# A nanobody against a Kingella HEPN domain protein

A tyrosine, offering both an aromatic face and a hydrogen-bonding hydroxyl, was the landmark of this largely helical site on a HEPN domain-containing protein from Kingella. All structures and binding effects described here were computed from modelled interfaces, and none was measured.

Target sequence: MAAMNARDFLDYAQKQTGQSEAADRSAASRAYYAVYHACLDYAMVQGFDFSPFLHGGYHSQLIRFYTEHGNRQYRAIGKTLKQMRDCRVMADYALEAPFPVARAHNQIRQAVALLGTLEKLAAG

Starting nanobody (VHH): QVQLQESGGGLVQAGGSLRLSCVASGRTISGYIMVWFRQAPGKERKFVAAIRGEKTGYAESVKGRFTISRDNAKNTVHLQMNSLKPEDTAVYYCHSYDFGNDQDYWGKGTQVTVSS

Here is the predicted structure of the unmutated complex.
Amino acid sequence: MAAMNARDFLDYAQKQTGQSEAADRSAASRAYYAVYHACLDYAMVQGFDFSPFLHGGYHSQLIRFYTEHGNRQYRAIGKTLKQMRDCRVMADYALEAPFPVARAHNQIRQAVALLGTLEKLAAG
Amino acid sequence: QVQLQESGGGLVQAGGSLRLSCVASGRTISGYIMVWFRQAPGKERKFVAAIRGEKTGYAESVKGRFTISRDNAKNTVHLQMNSLKPEDTAVYYCHSYDFGNDQDYWGKGTQVTVSS
């Protein structure tokens, strides 16, 4: 599937919410991966040093790039990305915990907002 | 099982060029991040260049001299290294990360030696 962008993917994920708990969890997990890759791509363009990945997980190091940045907008992205990762961990692995559809909806809202921030940064 | 194999290293004089290749087997590379690292003797591995899809990133020390590219049909990533300096002498490693499986894959490395 070469042509689907992150926004198209999120639109599809939103349509799947409310069908079942499995669909809600999948939507939340997929929303995180969509924005994770968008954040990674932006970080690559900004000269992100991949050397930290040698000493820790890819998710944590990318989040740290944003949260420890001097730019306030980067820190906001990092905070949101961390929250979304925590939700994704719940969606993927906490299978005996409740996962209300509202959690999936919130995850997708955060993803759309984050993509909007990245687009403004890339334009500006 | 994913395997990465580097080639194209060698001895070159300062100012010269080399083209490294990393062939992947066991999985197509499209959609995955592919990264070149290098390790000078007695030093830690350091980032050189990365590619995912059409997006690329470079370490500051190589920006403008090195170009990373991919050939999905051949399941290969390339590193074109121009204007080589003695400081570029290192073993160059190809690396990929599979987010779905949380797995790191490393090649065995290829030696690049730049003589002054």
């Amino acid at each position: 599937m070469a042509a689907m962008n992150a926004r198209d993917f999120l639109d599809y994920a939103q349509k799947q919410t409310g069908q079942s708990e499995a669909a809600d969890r999948s939507a939340a997990s997929r929303a995180y991966y969509a924005v994770y890759h968008a954040c990674l791509d932006y970080a690559m363009v900004q000269g992100f040093d991949f050397s930290p990945f040698l000493h820790g997980g890819y998710h944590s190091q990318l989040i740290r790039f944003y949260t420890e940045h001097g730019n306030r907008q980067y820190r906001a992205i990092g905070k949101t990305l961390k929250q979304m990762r925590d939700c994704r961990v719940m969606a993927d692995y906490a299978l005996e915990a409740p996962f209300p559809v509202a959690r999936a909806h919130n995850q997708i809202r955060q993803a759309v907002a984050l993509l909007g921030t990245l687009e403004k940064l890339a334009a500006g | 099982q994913v395997q990465l194999q580097e080639s194209g290293g060698g001895l070159v004089q300062a100012g010269g060029s080399l083209r490294l290749s990393c062939v992947a087997s066991g999985r197509t590379i499209s959609g995955y991040i592919m990264v070149w690292f290098r390790q000078a003797p007695g030093k830690e591995r350091k980032f050189v260049a990365a590619i995912r899809g059409e997006k690329t990133g470079y370490a500051e020390s190589v920006k403008g001299r090195f170009t990373i590219s991919r050939d999905n049909a051949k399941n290969t990533v390339h590193l074109q290294m121009n204007s080589l300096k003695p400081e570029d002498t290192a073993v160059y490693y190809c690396h990929s990360y599979d987010f779905g499986n949380d797995q790191d894959y490393w090649g065995k490395g290829t030696q690049v030696t730049v003589s002054s």

Numbering is sequential along each chain and follows no antibody scheme. That tyrosine, target Tyr58, met His95, Tyr97 and Phe99 of the starting binder's CDR3. Binder Ile33, Val35, Phe37, Phe47 and Ala50 gathered around target Phe50, while binder Arg52 and Lys55 faced target Asp41. This nanobody was the first working design.

## 1. Gly57→Lys

With Gly57→Lys, the target was predicted to be held far more weakly. The CDR2 glycine had only grazed target Met44, and the lysine variant could not be placed on the target with confidence. There may have been too little room for a side chain, or the backbone may have needed glycine's flexibility. The substitution was dropped.

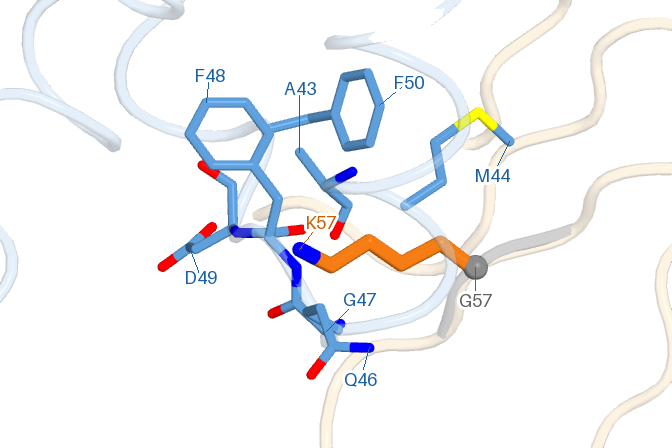
Gly57→Lys laid onto the earlier design's pose, with the old residue gray, the new side chain orange and target residues, including Met44, Phe48 and Phe50, blue. Throughout, dashed lines are the polar contacts of just the one model drawn; a bond that most other predictions lack is treated as absent in the text.

## 2. Arg52→Tyr

Arg52→Tyr was assessed by the model as probably a much worse binder. The CDR2 arginine had rested against target His37 and formed a salt bridge with target Asp41. With tyrosine, no reliable binding mode emerged. An aromatic ring might stack on a histidine, but it cannot replace a positive charge, which was a plausible cause. Arg52 stayed.

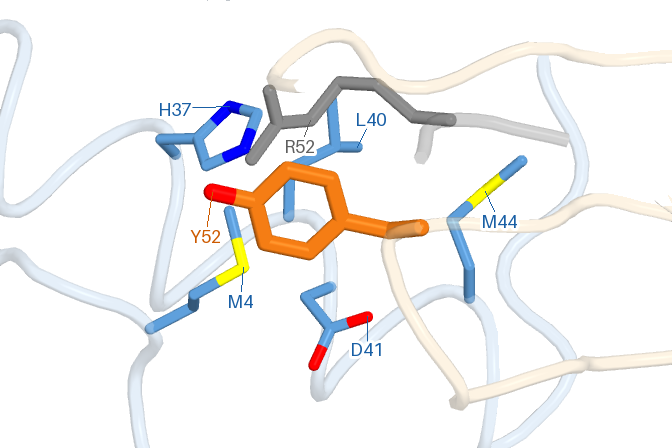
Arg52→Tyr beside target His37, Leu40, Asp41 and Met44.

## 3. Arg52→Gln

From what the model said, Arg52→Gln likely diminished binding severely. Glutamine is flexible and can donate hydrogen bonds, yet the variant gave no convincing complex. Being shorter and neutral, it presumably could not match arginine's reach along target His37 or its ion pair with target Asp41. The working design was unchanged.

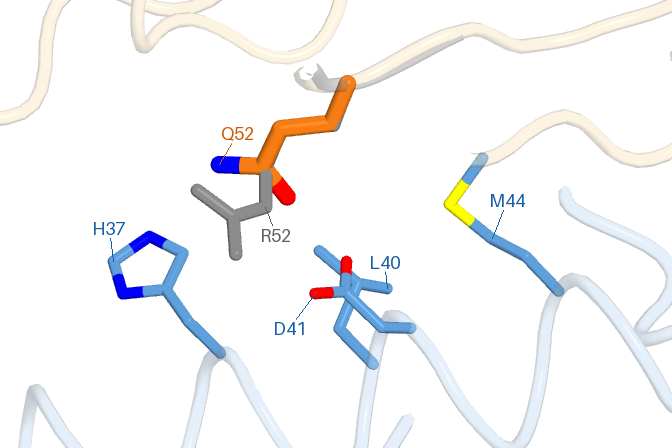
Arg52→Gln superimposed on the earlier pose, with target His37, Leu40, Asp41 and Met44.

## 4. Val35→Lys

In predicted binding, the Val35→Lys variant was heavily impaired. The CDR1 valine had made a nonpolar contact with target Phe50, and lysine left the binder's placement uncertain. Burying a charge without a partner costs much of its hydration, a likely penalty in this hydrophobic patch. The variant was set aside.

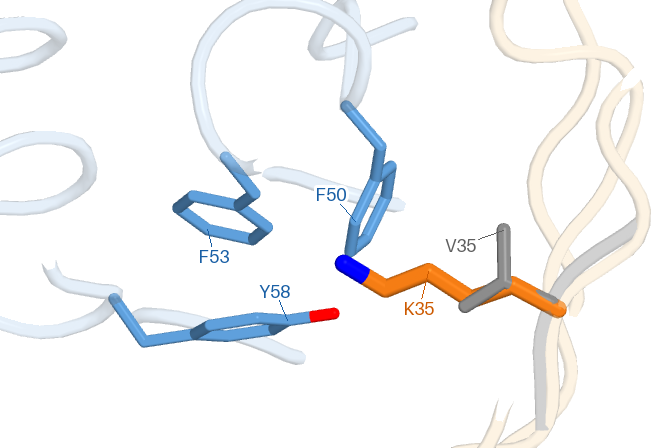
Val35→Lys laid onto the earlier pose, near target Phe50, Phe53 and Tyr58.

## 5. Val35→Phe

With Val35→Phe, the target was expected to be held more tightly. Phenylalanine kept valine's partner, target Phe50, while binder Ala50 lost contact with that ring. Polar contacts appeared elsewhere: binder Arg52 hydrogen-bonded to target His37, binder Lys55 formed a salt bridge with target Asp41, and binder Asp104 hydrogen-bonded to target Tyr58. The larger ring may have filled the hydrophobic patch better, though these surrounding adjustments could also have contributed. This variant became the working design.

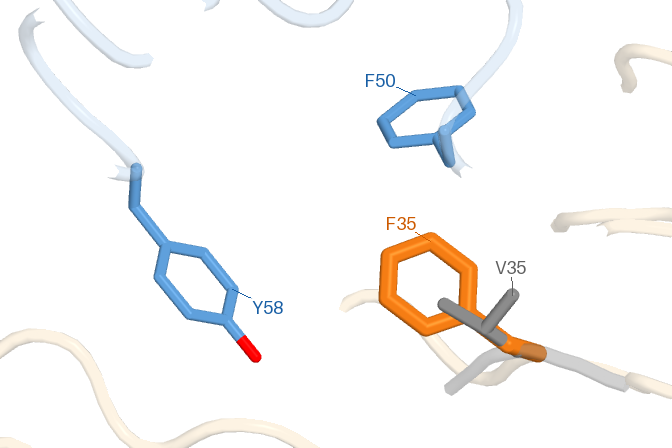
Val35→Phe with target Phe50 and Tyr58.

## 6. Ile33→Phe

The computed verdict on Ile33→Phe was a probable loss of binding. Isoleucine in CDR1 had only brushed target Leu40, whereas phenylalanine lay against both Leu40 and Met44. However, binder Arg52 lost its hydrogen bond to target His37, and binder Lys55 lost its salt bridge to target Asp41. The added bulk seemed to gain local packing at the expense of the neighbouring CDR2 fit. Ile33 was retained.

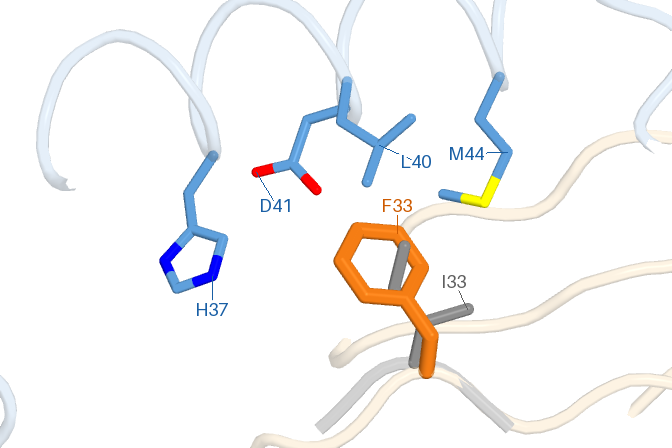
Ile33→Phe among target His37, Leu40, Asp41 and Met44.

## 7. Phe35→Asp

According to the model, Phe35→Asp likely weakened binding greatly. It removed the ring that had leaned on target Phe50, and no dependable pose was found. Both charge signs had now fared badly here, suggesting that the position needed a nonpolar surface. Phe35 remained.

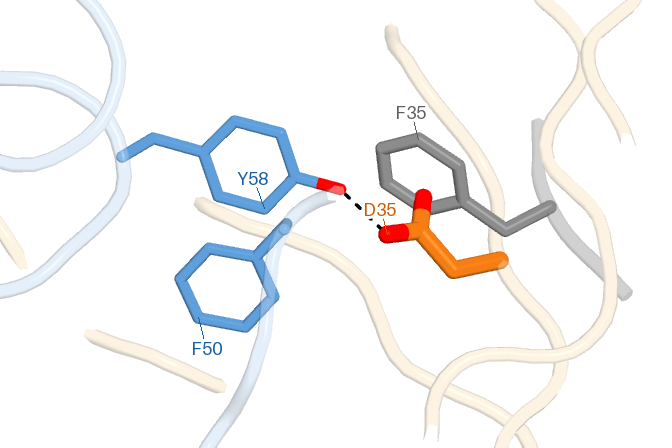
Phe35→Asp near target Phe50 and Tyr58.

## 8. Gly57→Pro

Modelled binding of the Gly57→Pro variant was severely impaired. Glycine's marginal contact with target Met44 offered little explanation, and the new complex was too uncertain to interpret. Proline adds bulk, restricts the backbone and removes an amide hydrogen, any of which could have disturbed this end of CDR2. It was not adopted.

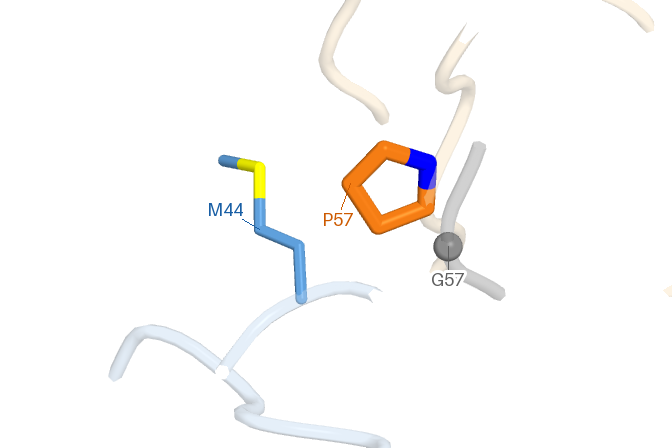
Gly57→Pro beside target Met44.

## 9. Gly57→Asp

Had Gly57→Asp been adopted, the predicted hold on the target would have been far weaker. Where glycine had sat just within reach of target Met44, aspartate yielded no trustworthy arrangement. Since lysine and proline had behaved similarly, space or backbone shape seemed a better explanation than charge. The working design kept its glycine.

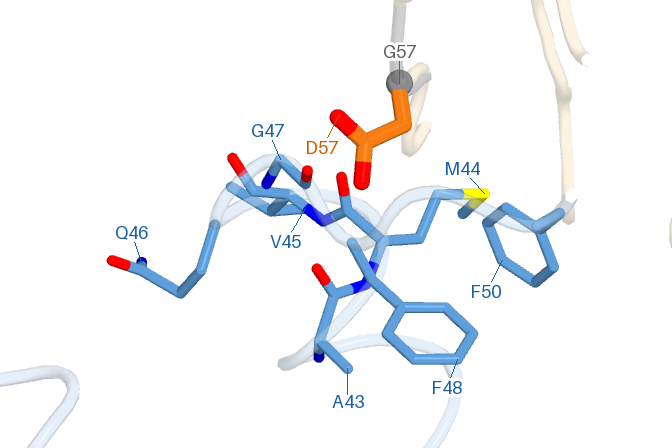
Gly57→Asp superimposed on the earlier pose, with target residues including Met44, Val45, Phe48 and Phe50.

## 10. Asp104→Gly

Asp104→Gly was marked by the model as probably a better binder. The CDR3 aspartate had hydrogen-bonded to target Tyr58, which glycine scarcely reached. New packing joined binder Phe35 to target Phe53, binder Phe37 to target Ser51, and binder Tyr97 to target Tyr36. Meanwhile, binder Arg52 lost its hydrogen bond to target His37, and binder Phe99 left target Leu40.

Removing the carboxylate, or freeing the backbone, may have let the aromatic residues settle more favorably, outweighing the lost hydrogen bonds. Gly104 was carried forward with Phe35.

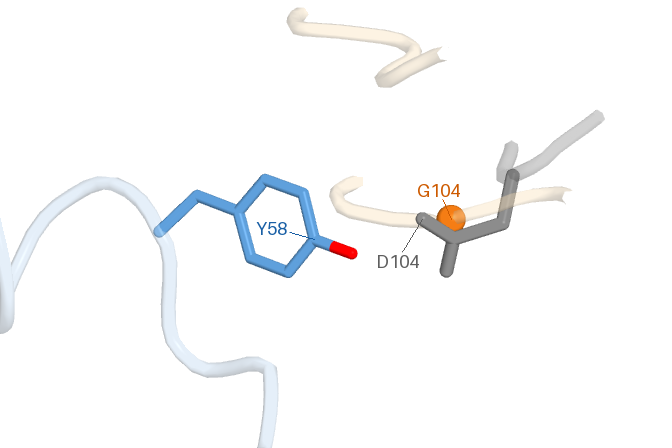
Asp104→Gly with target Tyr58.

## 11. Gly57→Ser

From the model's assessment, Gly57→Ser likely reduced binding sharply. Unlike glycine, which hardly met target Met44, serine packed against it and hydrogen-bonded to its backbone. Binder Arg52 also reached that methionine and recovered its hydrogen bond to target His37, and binder Phe99 returned to target Leu40.

Against this, binder Ala50 lost target Met44, and binder Tyr97 lost its packing with target Tyr36 and a hydrogen bond to target His59. The exchange did not readily explain so large a decline, although even a small side chain may have altered how the binder sat. Serine was rejected.

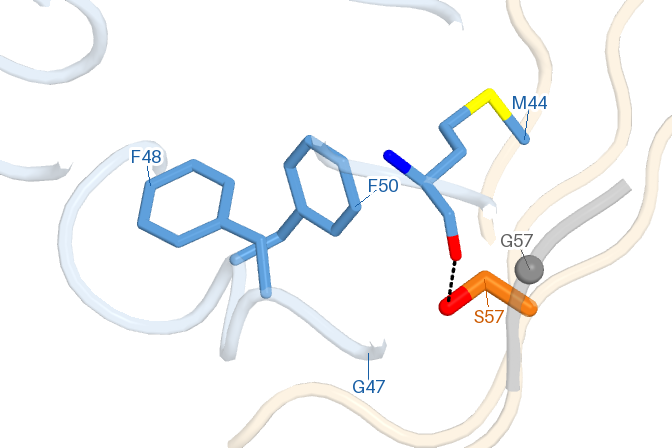
Gly57→Ser with target Met44, Gly47, Phe48 and Phe50.

## 12. Gly57→Phe

In computed binding, the Gly57→Phe variant was greatly impaired. The ring replaced glycine's faint touch on target Met44 with packing against both Asp41 and Met44, and the whole pose shifted. Binder Ile33 moved from target Leu40 and Met44 to His37, binder Phe47 picked up target Met44, and binder Phe35 lost target Phe53. Accommodating the ring apparently displaced useful hydrophobic contacts. The working design stood.

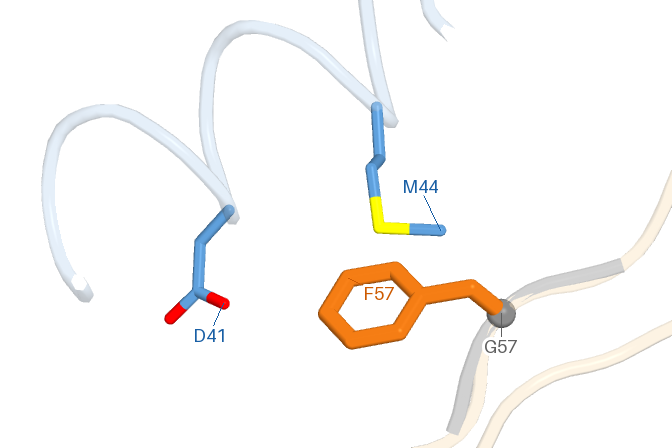
Gly57→Phe with the old binder laid onto the new pose, beside target Asp41 and Met44.

## 13. Tyr97→Phe

With Tyr97→Phe, a tighter hold on the target was predicted. The CDR3 tyrosine had lain against target Tyr36 and Tyr58 and hydrogen-bonded to target His59. Phenylalanine gave up that bond, kept both aromatic partners and added target Phe53. Further along the loop, the backbone of binder Gly100 gained a hydrogen bond to target Arg88, and binder Asp102 met the target's own Gly57.

A buried hydroxyl must repay the cost of leaving water, and this aromatic pocket may have suited a plain ring better. Phe97 joined Phe35 and Gly104 in the working design.

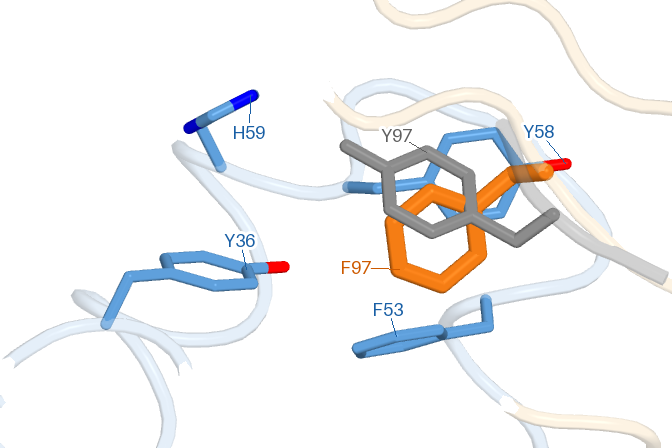
Tyr97→Phe among target Tyr36, Phe53, Tyr58 and His59.

## 14. Arg52→Gly

Arg52→Gly came out of the modelling as probably a far poorer binder. Deleting the side chain removed both the contact with target His37 and the salt bridge to target Asp41, and no credible pose remained. Aromatic, polar and minimal replacements had all fared alike, pointing to a need for arginine's charge and reach. Arg52 was kept.

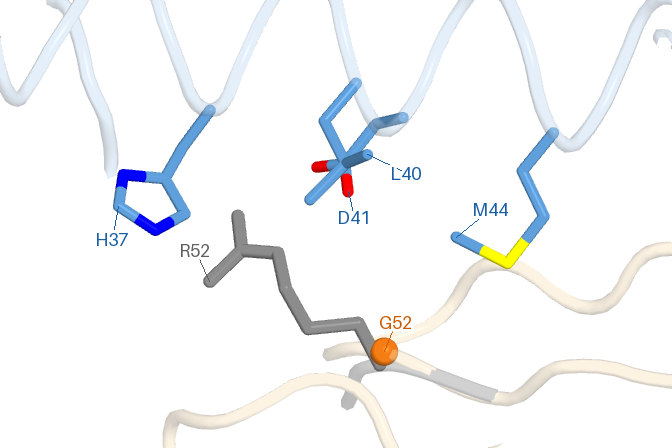
Arg52→Gly laid onto the earlier pose, with target His37, Leu40, Asp41 and Met44.

## 15. Gly57→Trp

The model indicated that Gly57→Trp likely diminished binding by a wide margin. The indole covered target Asp41 and Met44, where glycine had only skimmed the methionine, and binder Lys55 gained a salt bridge to that aspartate. Yet binder Ile33 lost target Leu40 and Met44, and binder Phe37 lost target Ser51. As with phenylalanine here, new contacts seemed to come at the cost of established packing. The substitution was discarded.

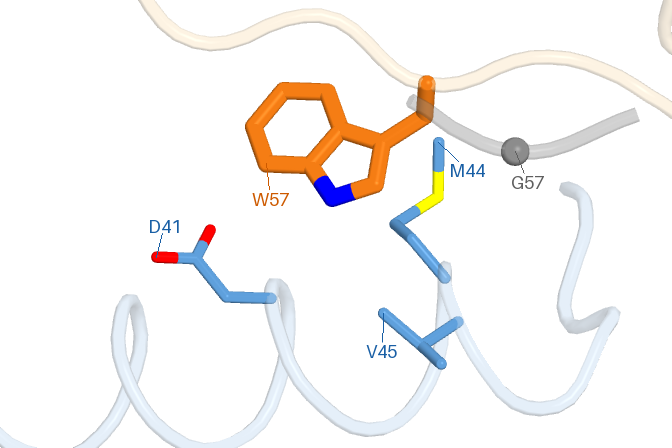
Gly57→Trp beside target Asp41, Met44 and Val45.

## 16. Gln103→His

Predicted binding of the Gln103→His variant was essentially unchanged. Both side chains made only glancing contact with target Tyr58, so this CDR3 position probably contributed little with either one. Gln103 was left in place.

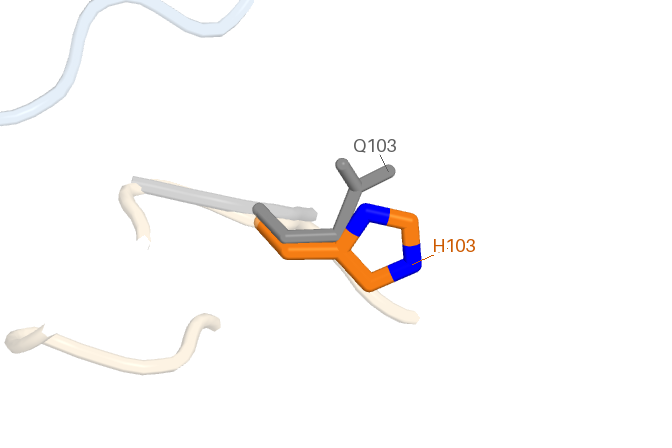
Gln103→His, with no target residue close enough to be drawn.

## The resulting design

The best design was Val35→Phe + Tyr97→Phe + Asp104→Gly. It was predicted to bind far better than the starting nanobody, and its interface was modelled with confidence.

Final sequence: QVQLQESGGGLVQAGGSLRLSCVASGRTISGYIMFWFRQAPGKERKFVAAIRGEKTGYAESVKGRFTISRDNAKNTVHLQMNSLKPEDTAVYYCHSFDFGNDQGYWGKGTQVTVSS

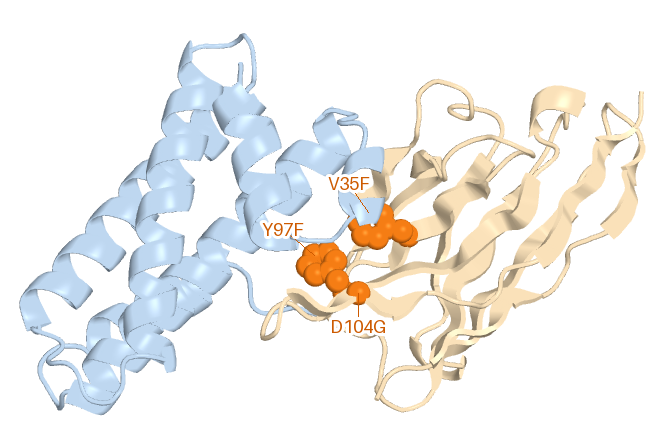
The whole final complex, with the target pale blue, the binder pale orange and the side chains that differ from the start as orange spheres.

## What this target wants from a binder

The predictions favored nonpolar rings facing the target's aromatic residues: binder Phe35 against target Phe50 and Phe53, and binder Phe97 against target Tyr36, Phe53 and Tyr58. At binder position 52 they favored arginine, lying along target His37 and paired with target Asp41. Glycine was preferred to aspartate at binder position 104, and to every replacement tried at binder position 57.

Other parts of the modelled interface were never varied, so their preferences could only be inferred. Binder Phe99 nestled among target Tyr32, Tyr33, Tyr36, His37 and His59. Binder His95 and Asp102 hydrogen-bonded to target Tyr58, and the backbone of binder Gly100 to target Arg88 and Tyr93. In the binder's framework, Phe37, Glu44, Arg45 and Trp106 surrounded target Leu54, while Phe47 covered target Asp49 through Ser51.

On the binder, the predictions argued against a charge at position 35, a neutral replacement for Arg52, a side chain at position 57, and enlarging Ile33 to phenylalanine beside target Leu40 and Met44. They favored preserving the fit of the whole aromatic surface and the arginine salt bridge, even where that meant giving up an individual hydrogen bond.